# Antibody recognition of a ParB-like nuclease family protein

The surface covered by this antibody Fv is a patch of loops, helices and strands, where exposed hydrophobic side chains lie among charged ones. It belongs to a ParB-like nuclease family protein from Pseudomonadota.

Target sequence: MNLRPQYHLRPSPQGLLAWDVRKLIALAAQQQVQPRWIALSEIAELDQRYWFSEPGDEPTPRAIAEHLKLVEAADTAYPILLDAEGRLMDGMHRAVKRLAQGHTDIWALQLHSTPAPDFVDADPENLPYDD

Starting Fv: VH: QVQLVQSGAEVKKPGASVKVSCKAFGYTSNDRPIHWVRQAPGQGLEWVGWIIFDLGITNYAQKFQGRVTMTRDTSISTAYMELSRLRSDDTAVYYCARPEEGSAEISIWGQGTMVTVSS VL: DIQMTQSPSSVSASVGDRVTIACRASESVNNDLNWYQQRPGKAPQLLIYAASRLHSGVPSRFSGSGSGTDFTLTINSLQPEDFATYYCQQQYTPLYTFGGGTKLEIK

Computed backbone of the complex, before any changes:
């Protein structure tokens, strides 16, 4: 069972960009990227409409409760993943957990260079998923 | 259900090293750490450290820094803990343990590996 | 490192008694405090997580309370299978620590 999205998605002028997070993690491991503590204030996405950014997405109490379950289940020993520019690619529930716990920092891996997306102009419903 | 199965008991002399294995059966989720916890005879539990299975990143208790090395082989779902320069007070049962999928609390334990260090 | 101090180190009690075990952290661990039970010759088993939440399958006679630095495990109506050693453990920091344990013995 995969408890987090397999793909990181970003809007762009060329359509929706998608990265397979498992490939990003493998890349970080292959390059021996070392984790470091960063300030939560450096994660701009914490102050953006991250989970409810699509038209028609509503932050209803039920939708928020589903995210709270994922926050509670998160294990912050696992570092968040940042692209080379410091933008979040994986670990928003871990970041929210640290923030809610009253911490000011989080353990992070920052890629040395942001790889090309695995898909351009992606349709999330047509992305290949394992299991 | 995830099961952790550890290698068998070891008897070592002071100054030697020991390498204990911990093989996971069932789920192969790698987004949780594998922890190592030891218990000397008649004593309490002592956290040794953890390894993040898919990244290979480790974190060790200060007491063990410089003597412990945790590694893994992802192809066989196995984590290892190696303790070097053994002393008689390293005699203990060594457990591997991990959270269940979807949780952050250690709840799945291996059966333990007795390591005896005697001259 | 956060030191976890348990008291008492041992307690004698009879079946049916109510037993209370204390755990004190050297600095705040918020509610990131777990309780484990260990029967002789067995691996530890998770009882309580997040200070007060029962792990799946744990009998309701077990309860946990506290936050910050002071925590309590309570066993109501002690049963024969509850004679074991109990450990608290913090996971607020990346360097986990256990308490020294409280051995619960039959009177």
């Amino acid at each position: 069972m995969n408890l987090r999205p397999q793909y990181h998605l970003r809007p762009s002028p060329q359509g929706l960009l998608a990265w397979d997070v498992r490939k990003l993690i493998a890349l970080a491991a292959q390059q021996q990227v070392q984790p470091r503590w960063i300030a939560l204030s450096e994660i701009a996405e914490l102050d953006q409409r991250y989970w409810f950014s699509e038209p028609g997405d509503e932050p209803t109490p039920r939708a928020i409760a589903e995210h709270l379950k994922l926050v509670e289940a998160a294990d912050t020993a696992y570092p968040i993943l940042l692209d080379a520019e410091g933008r979040l690619m994986d670990g928003m529930h871990r970041a929210v957990k640290r923030l809610a716990q009253g911490h000011t920092d989080i353990w992070a891996l920052q890629l040395h260079s942001t790889p090309a997306p695995d898909f351009v102009d992606a349709d999330p419903e047509n992305l290949p998923y394992d299991d | 259900q995830v099961q952790l199965v550890q290698s068998g008991a070891e008897v070592k002399k002071p100054g030697a090293s020991v390498k204990v294995s911990c093989k996971a059966f069932g789920y192969t989720s790698n987004d949780r750490p594998i922890h190592w916890v030891r218990q000397a005879p008649g004593q309490g539990l002592e956290w040794v450290g953890w390894i993040i299975f898919d990244l290979g990143i480790t974190n060790y208790a200060q007491k063990f820094q410089g003597r412990v090395t945790m590694t893994r082989d992802t192809s066989i779902s196995t984590a290892y803990m190696e303790l070097s320069r053994l002393r008689s007070d390293d005699t203990a049962v060594y457990y591997c343990a991990r959270p269940e999928e979807g949780s952050a609390e250690i709840s799945i334990w291996g059966q333990g590996t007795m390591v005896t260090v005697s001259s | 490192d956060i030191q976890m101090t348990q008291s008492p180190s041992s307690v004698s009690a009879s079946v049916g008694d109510r037993v209370t075990i204390a755990c004190r952290a050297s600095e705040s661990v918020n509610n990131d405090l777990n309780w484990y039970q260990q029967r002789p010759g067995k691996a530890p088993q998770l009882l309580i997580y997040a200070a007060s939440r029962l792990h799946s399958g744990v009998p309701s006679r077990f309860s946990g309370s506290g936050s910050g630095t002071d925590f309590t495990l309570t066993i109501n109506s002690l049963q024969p299978e509850d004679f074991a050693t109990y450990y608290c453990q913090q996971q607020y920091t990346p360097l986990y620590t256990f308490g020294g344990g409280t051995k619960l013995e039959i009177k």

Antibody residues are marked HC (heavy chain) or LC (light chain), unmarked residues are the target's, and numbering is sequential along each chain. However believable, all structures and binding effects here are computed, not measured. Each variant is compared with the baseline, the best design so far.

## 1. HC D31E/D54Y and LC N30D

HC Asp31 and HC Asp54 rest against Tyr78, the latter with a hydrogen bond, while LC Asn30 grazes Gln101. The predicted effect is strongly negative. No reliable binding mode emerges, perhaps because the bulkier side chains crowd Tyr78.

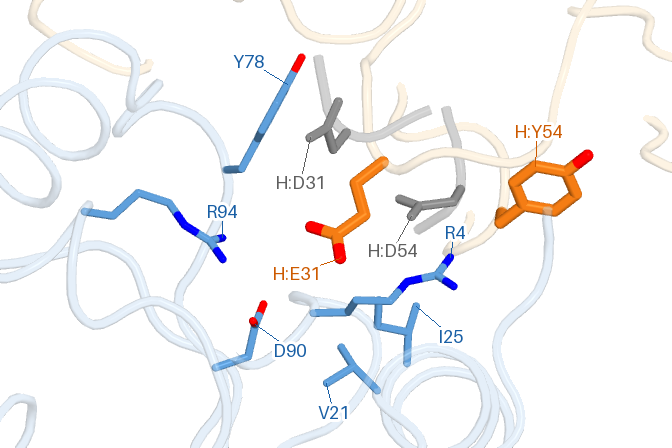
HC D31E/D54Y near Tyr78 and Asp90, with old side chains gray, new ones orange and target residues blue. In every panel, a dashed line is a polar contact in that particular model; the text follows the consensus of the predictions, so the two can differ.

## 2. HC N30Y/I57Y

HC Asn30 brushes Tyr78, and HC Ile57 lies against Pro35 and Leu109. Predicted binding is essentially unchanged, so the baseline stays. HC Tyr57 keeps both contacts and hydrogen-bonds to the Val33 backbone, while HC Tyr30 reaches Met1. These peripheral additions apparently count for little.

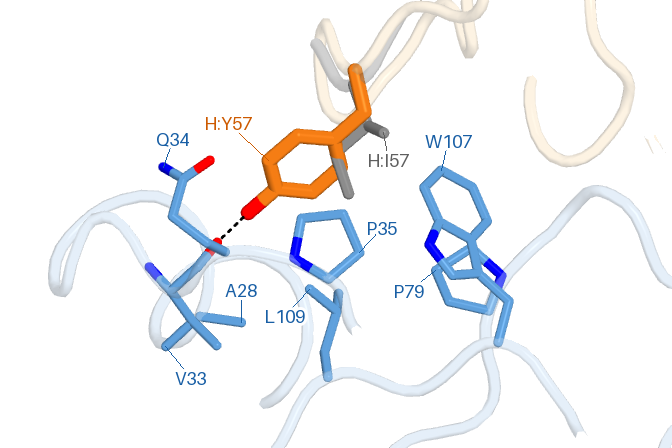
HC I57Y with Val33, Pro35 and Leu109.

## 3. HC L55V/I57F

In CDR-H2, HC Leu55 nestles among Ile25, Tyr78, Pro79 and Leu109, sharing the last with HC Ile57. The pair of edits is predicted to diminish binding sharply. The antibody cannot be placed with confidence; shortening one side chain while enlarging the other may spoil the hydrophobic fit.

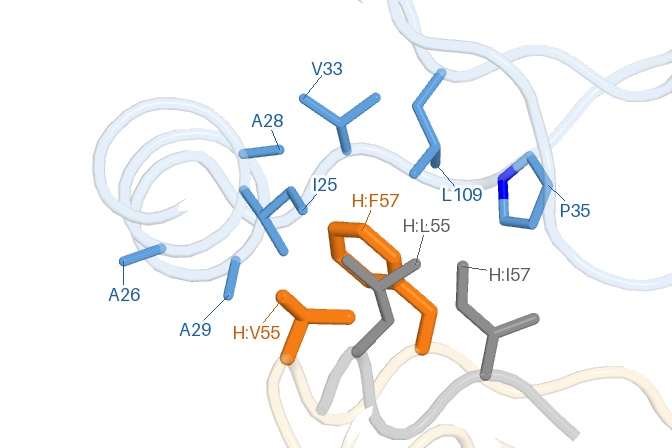
HC L55V/I57F with Ile25, Pro35 and Leu109.

## 4. HC R32Y/G102L

HC Arg32 touches Asp75 and hydrogen-bonds to the backbone of Ala73, which HC Gly102 skims. The predicted effect is large and negative. No dependable complex results, possibly because two bulky, neutral replacements suit this acidic neighborhood poorly.

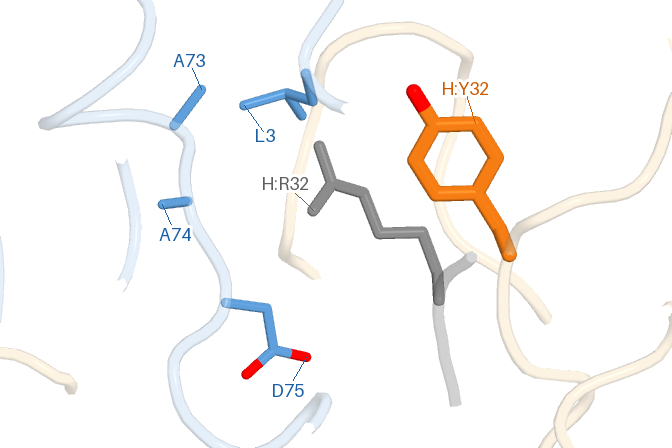
HC R32Y beside Ala73 and Asp75.

## 5. HC G102D and LC P94L

HC Gly102 in CDR-H3 hardly reaches Ala73, and LC Pro94 in CDR-L3 meets Trp37. This variant is predicted to boost binding and becomes the baseline. LC Leu94 spans Trp37, Ala77 and Trp107, whereas HC Asp102 gains no contact. Added hydrophobic burial is a plausible cause, though neither edit is tested alone.

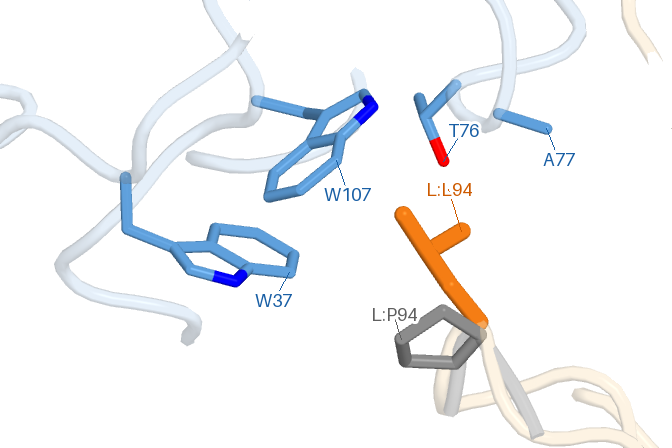
LC P94L with Trp37, Ala77 and Trp107.

## 6. HC R32F/A104Y

HC Arg32 and HC Ala104 both contact Asp75, and the arginine also bonds to the Ala73 backbone. Replacing them is predicted to diminish binding greatly. The model finds no trustworthy arrangement, suggesting too little room here for two rings.

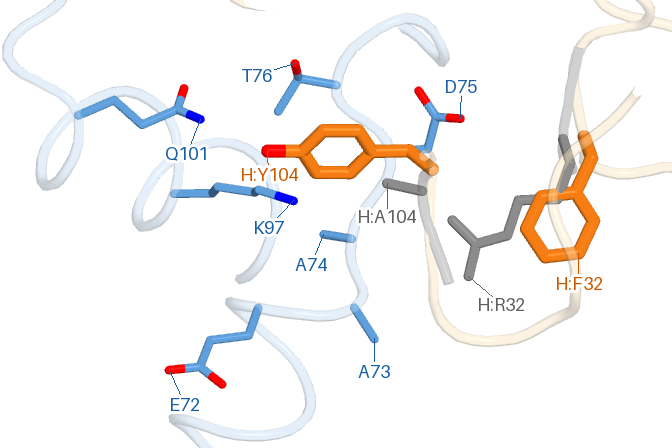
HC R32F/A104Y, overlaid on the earlier design's pose, near Ala73 and Asp75.

## 7. HC W50K/P99I

HC Trp50 covers Ala77, and HC Pro99 lightly touches Asp75. The predicted effect is heavily negative. HC Ile99 now presses on Asp75, but HC Lys50 scarcely reaches Ala77, and HC Arg32 and HC Pro33 lose their hold on this stretch. A flexible, charged lysine probably substitutes poorly for the broad indole.

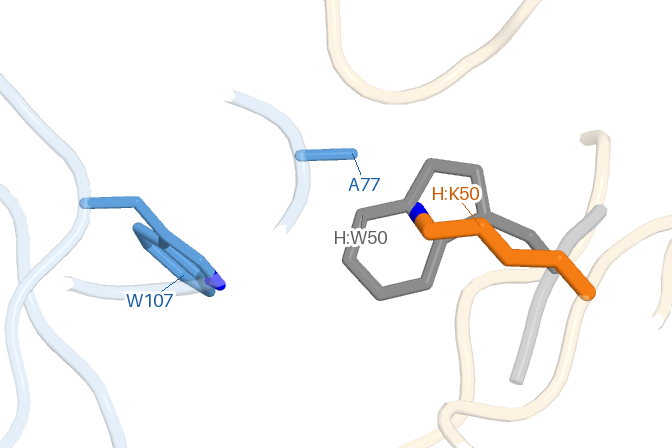
HC W50K with Ala77 and Trp107.

## 8. HC D102A/S103P

HC Asp102 and HC Ser103 make only glancing contact with Ala73. Here the predicted effect is negative. HC Ala102 remains marginal and HC Pro103 has no lasting partner, so the contacts explain little. Lost charge or a stiffened CDR-H3 could be responsible.

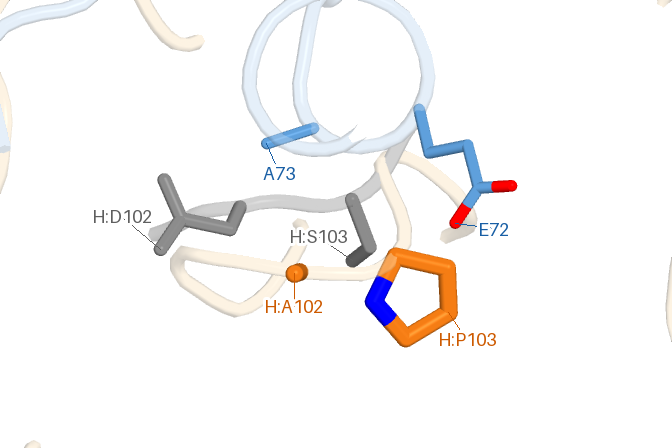
HC D102A/S103P near Glu72 and Ala73, with the old binder overlaid on the new pose.

## 9. LC N30S/Y92R/Y96R

In the baseline, LC Asn30 hydrogen-bonds to the Gln101 backbone, LC Tyr92 holds His103 through packing and a backbone hydrogen bond, and LC Tyr96 grazes Asp75. Together the edits are predicted to diminish binding severely. No credible geometry is found. Disruption around Gln101 and His103 is plausible, but no single edit can be blamed.

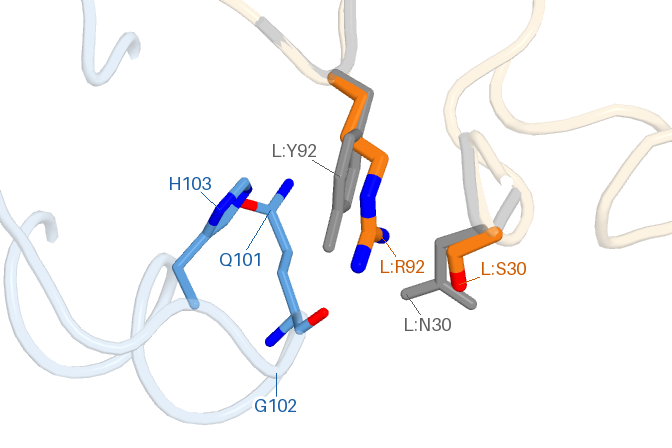
LC N30S/Y92R, overlaid on the earlier design's pose, beside Gln101 and His103.

## 10. HC I52W and LC D32K/R53K

HC Ile52 leans on Tyr78, LC Asp32 hydrogen-bonds to Gln101, and LC Arg53 forms a salt bridge with Glu72. A strongly negative predicted effect follows. The antibody's placement becomes uncertain: tryptophan may be too large, or the lysines may upset the polar pairings.

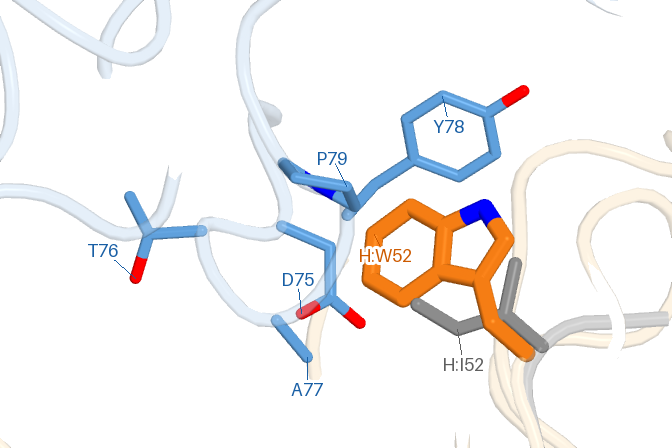
HC I52W, overlaid on the earlier design's pose, near Tyr78 and Pro79.

## 11. HC D31R/P33I and LC Y96R

HC Asp31 contacts Tyr78, while HC Pro33 sits on Asp75, which LC Tyr96 only brushes. The predicted effect is positive, and all three edits enter the baseline.

HC Arg31 keeps Tyr78 and forms a salt bridge with Asp90, despite the like charge of nearby Arg94. HC Ile33 covers Ala77 and Tyr78, and LC Arg96 pairs with Asp75. These gains seem to outweigh the loss of HC Arg32's contacts. LC Y96R also appears in variant 9, so a poor combination need not condemn each member.

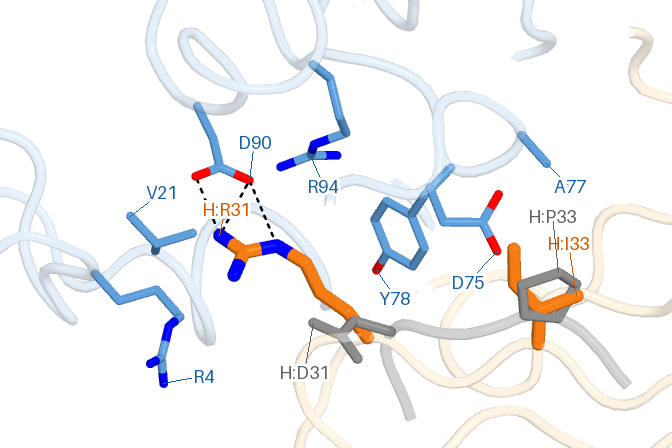
HC D31R/P33I with Ala77, Tyr78, Asp90 and Arg94.

## 12. HC I52Y/P99S

HC Ile52 now lies against Tyr78 and Pro79, and HC Pro99 just reaches Asp75. The edits are predicted to boost binding and are carried forward. HC Tyr52 keeps the same partners, while HC Ser99 and the HC Ile33 backbone hydrogen-bond to Tyr78. CDR-H1 gains contact with Ile25 as HC Leu55 leaves Ile25, Tyr78 and Pro79. Better polar pairing around Tyr78 may explain the gain.

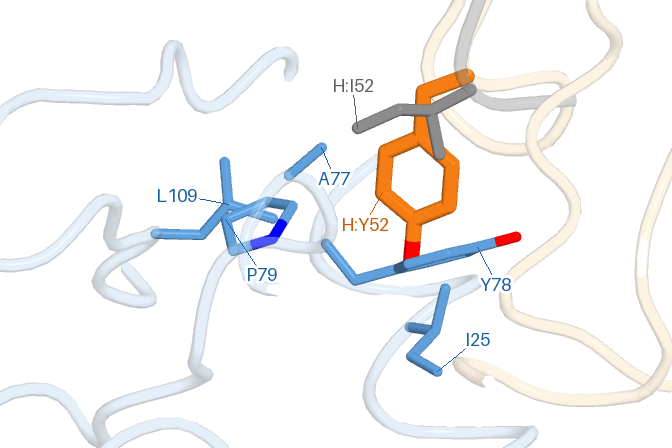
HC I52Y with Tyr78 and Pro79.

## 13. HC R31D/I33T and LC R96Y

HC Arg31 and LC Arg96 form salt bridges with Asp90 and Asp75, respectively, and HC Ile33 covers Ala77 and Tyr78. This variant is predicted to diminish binding drastically. No convincing complex remains, probably reflecting the removal of both bridges along with some nonpolar surface.

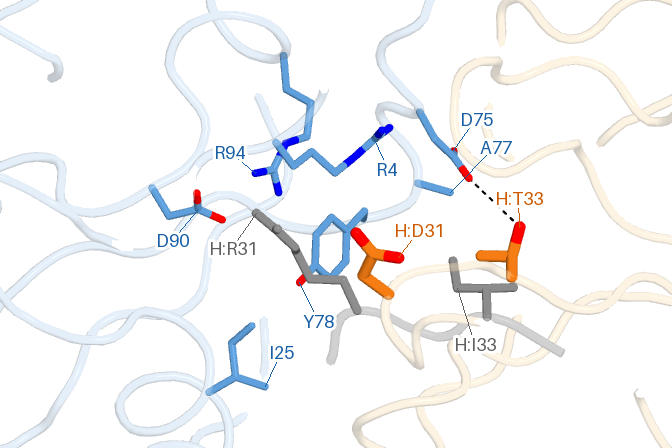
HC R31D/I33T with Ala77, Tyr78 and Asp90.

## 14. HC Y52I and LC R96Y

HC Tyr52 contacts Tyr78 and Pro79, and LC Arg96 pairs with Asp75. Reverting both has a negative predicted effect. HC Ile52 retains those partners, but the antibody shifts, losing the salt bridge and the HC Ile33 backbone bond while HC Asp54 regains Tyr78. At least one of the replaced residues likely steadies the baseline's orientation.

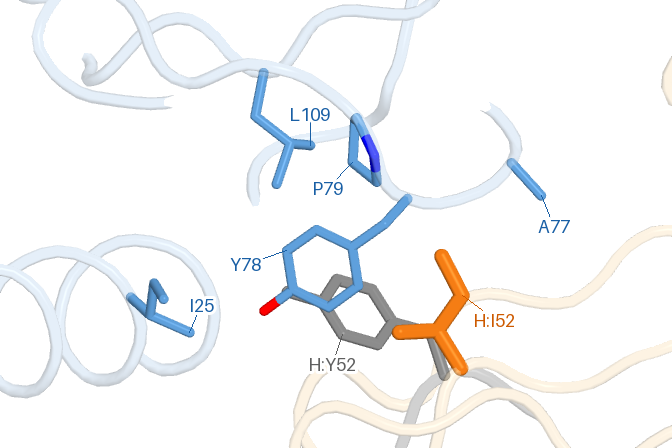
HC Y52I with Ile25, Tyr78 and Pro79.

## What the target wants from a binder

Variant 12 is the best design, carrying HC D31R/P33I/I52Y/P99S/G102D and LC P94L/Y96R. Its predicted binding is far better than the starting design's, and its interface is modelled with confidence.

Final Fv: VH: QVQLVQSGAEVKKPGASVKVSCKAFGYTSNRRIIHWVRQAPGQGLEWVGWIYFDLGITNYAQKFQGRVTMTRDTSISTAYMELSRLRSDDTAVYYCARSEEDSAEISIWGQGTMVTVSS VL: DIQMTQSPSSVSASVGDRVTIACRASESVNNDLNWYQQRPGKAPQLLIYAASRLHSGVPSRFSGSGSGTDFTLTINSLQPEDFATYYCQQQYTLLRTFGGGTKLEIK

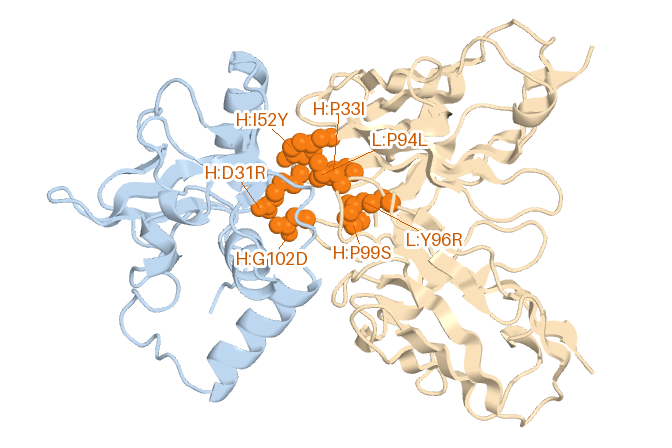
The final complex, with the target pale blue, the antibody pale orange and side chains that differ from the start as orange spheres.

The predictions favor enclosing Ala77, Tyr78 and Pro79 with hydrophobic or aromatic side chains at HC 33, 50 and 52, plus a small hydrogen-bonding residue at HC 99. Aliphatic residues suit the flanks: LC Leu94 at Trp37 and Trp107, HC Leu55 at Leu109, and HC Ile57 at Pro35.

Around this core, they favor complementary charges: HC Arg31 for Asp90, LC Arg96 for Asp75, LC Arg53 for Glu72 and LC Asp32 for Lys97. HC Asp102, marginal when introduced, bridges Arg4 and Arg94 in the final model, and LC Tyr92 holds Gln101 and His103.

Because the edits come in groups, individual preferences remain inferences. The predictions disfavor combinations that remove these charge pairs, replace HC Trp50 or LC Tyr92 with a cation, shorten HC Leu55, or put rings at HC 32, 54 or 104.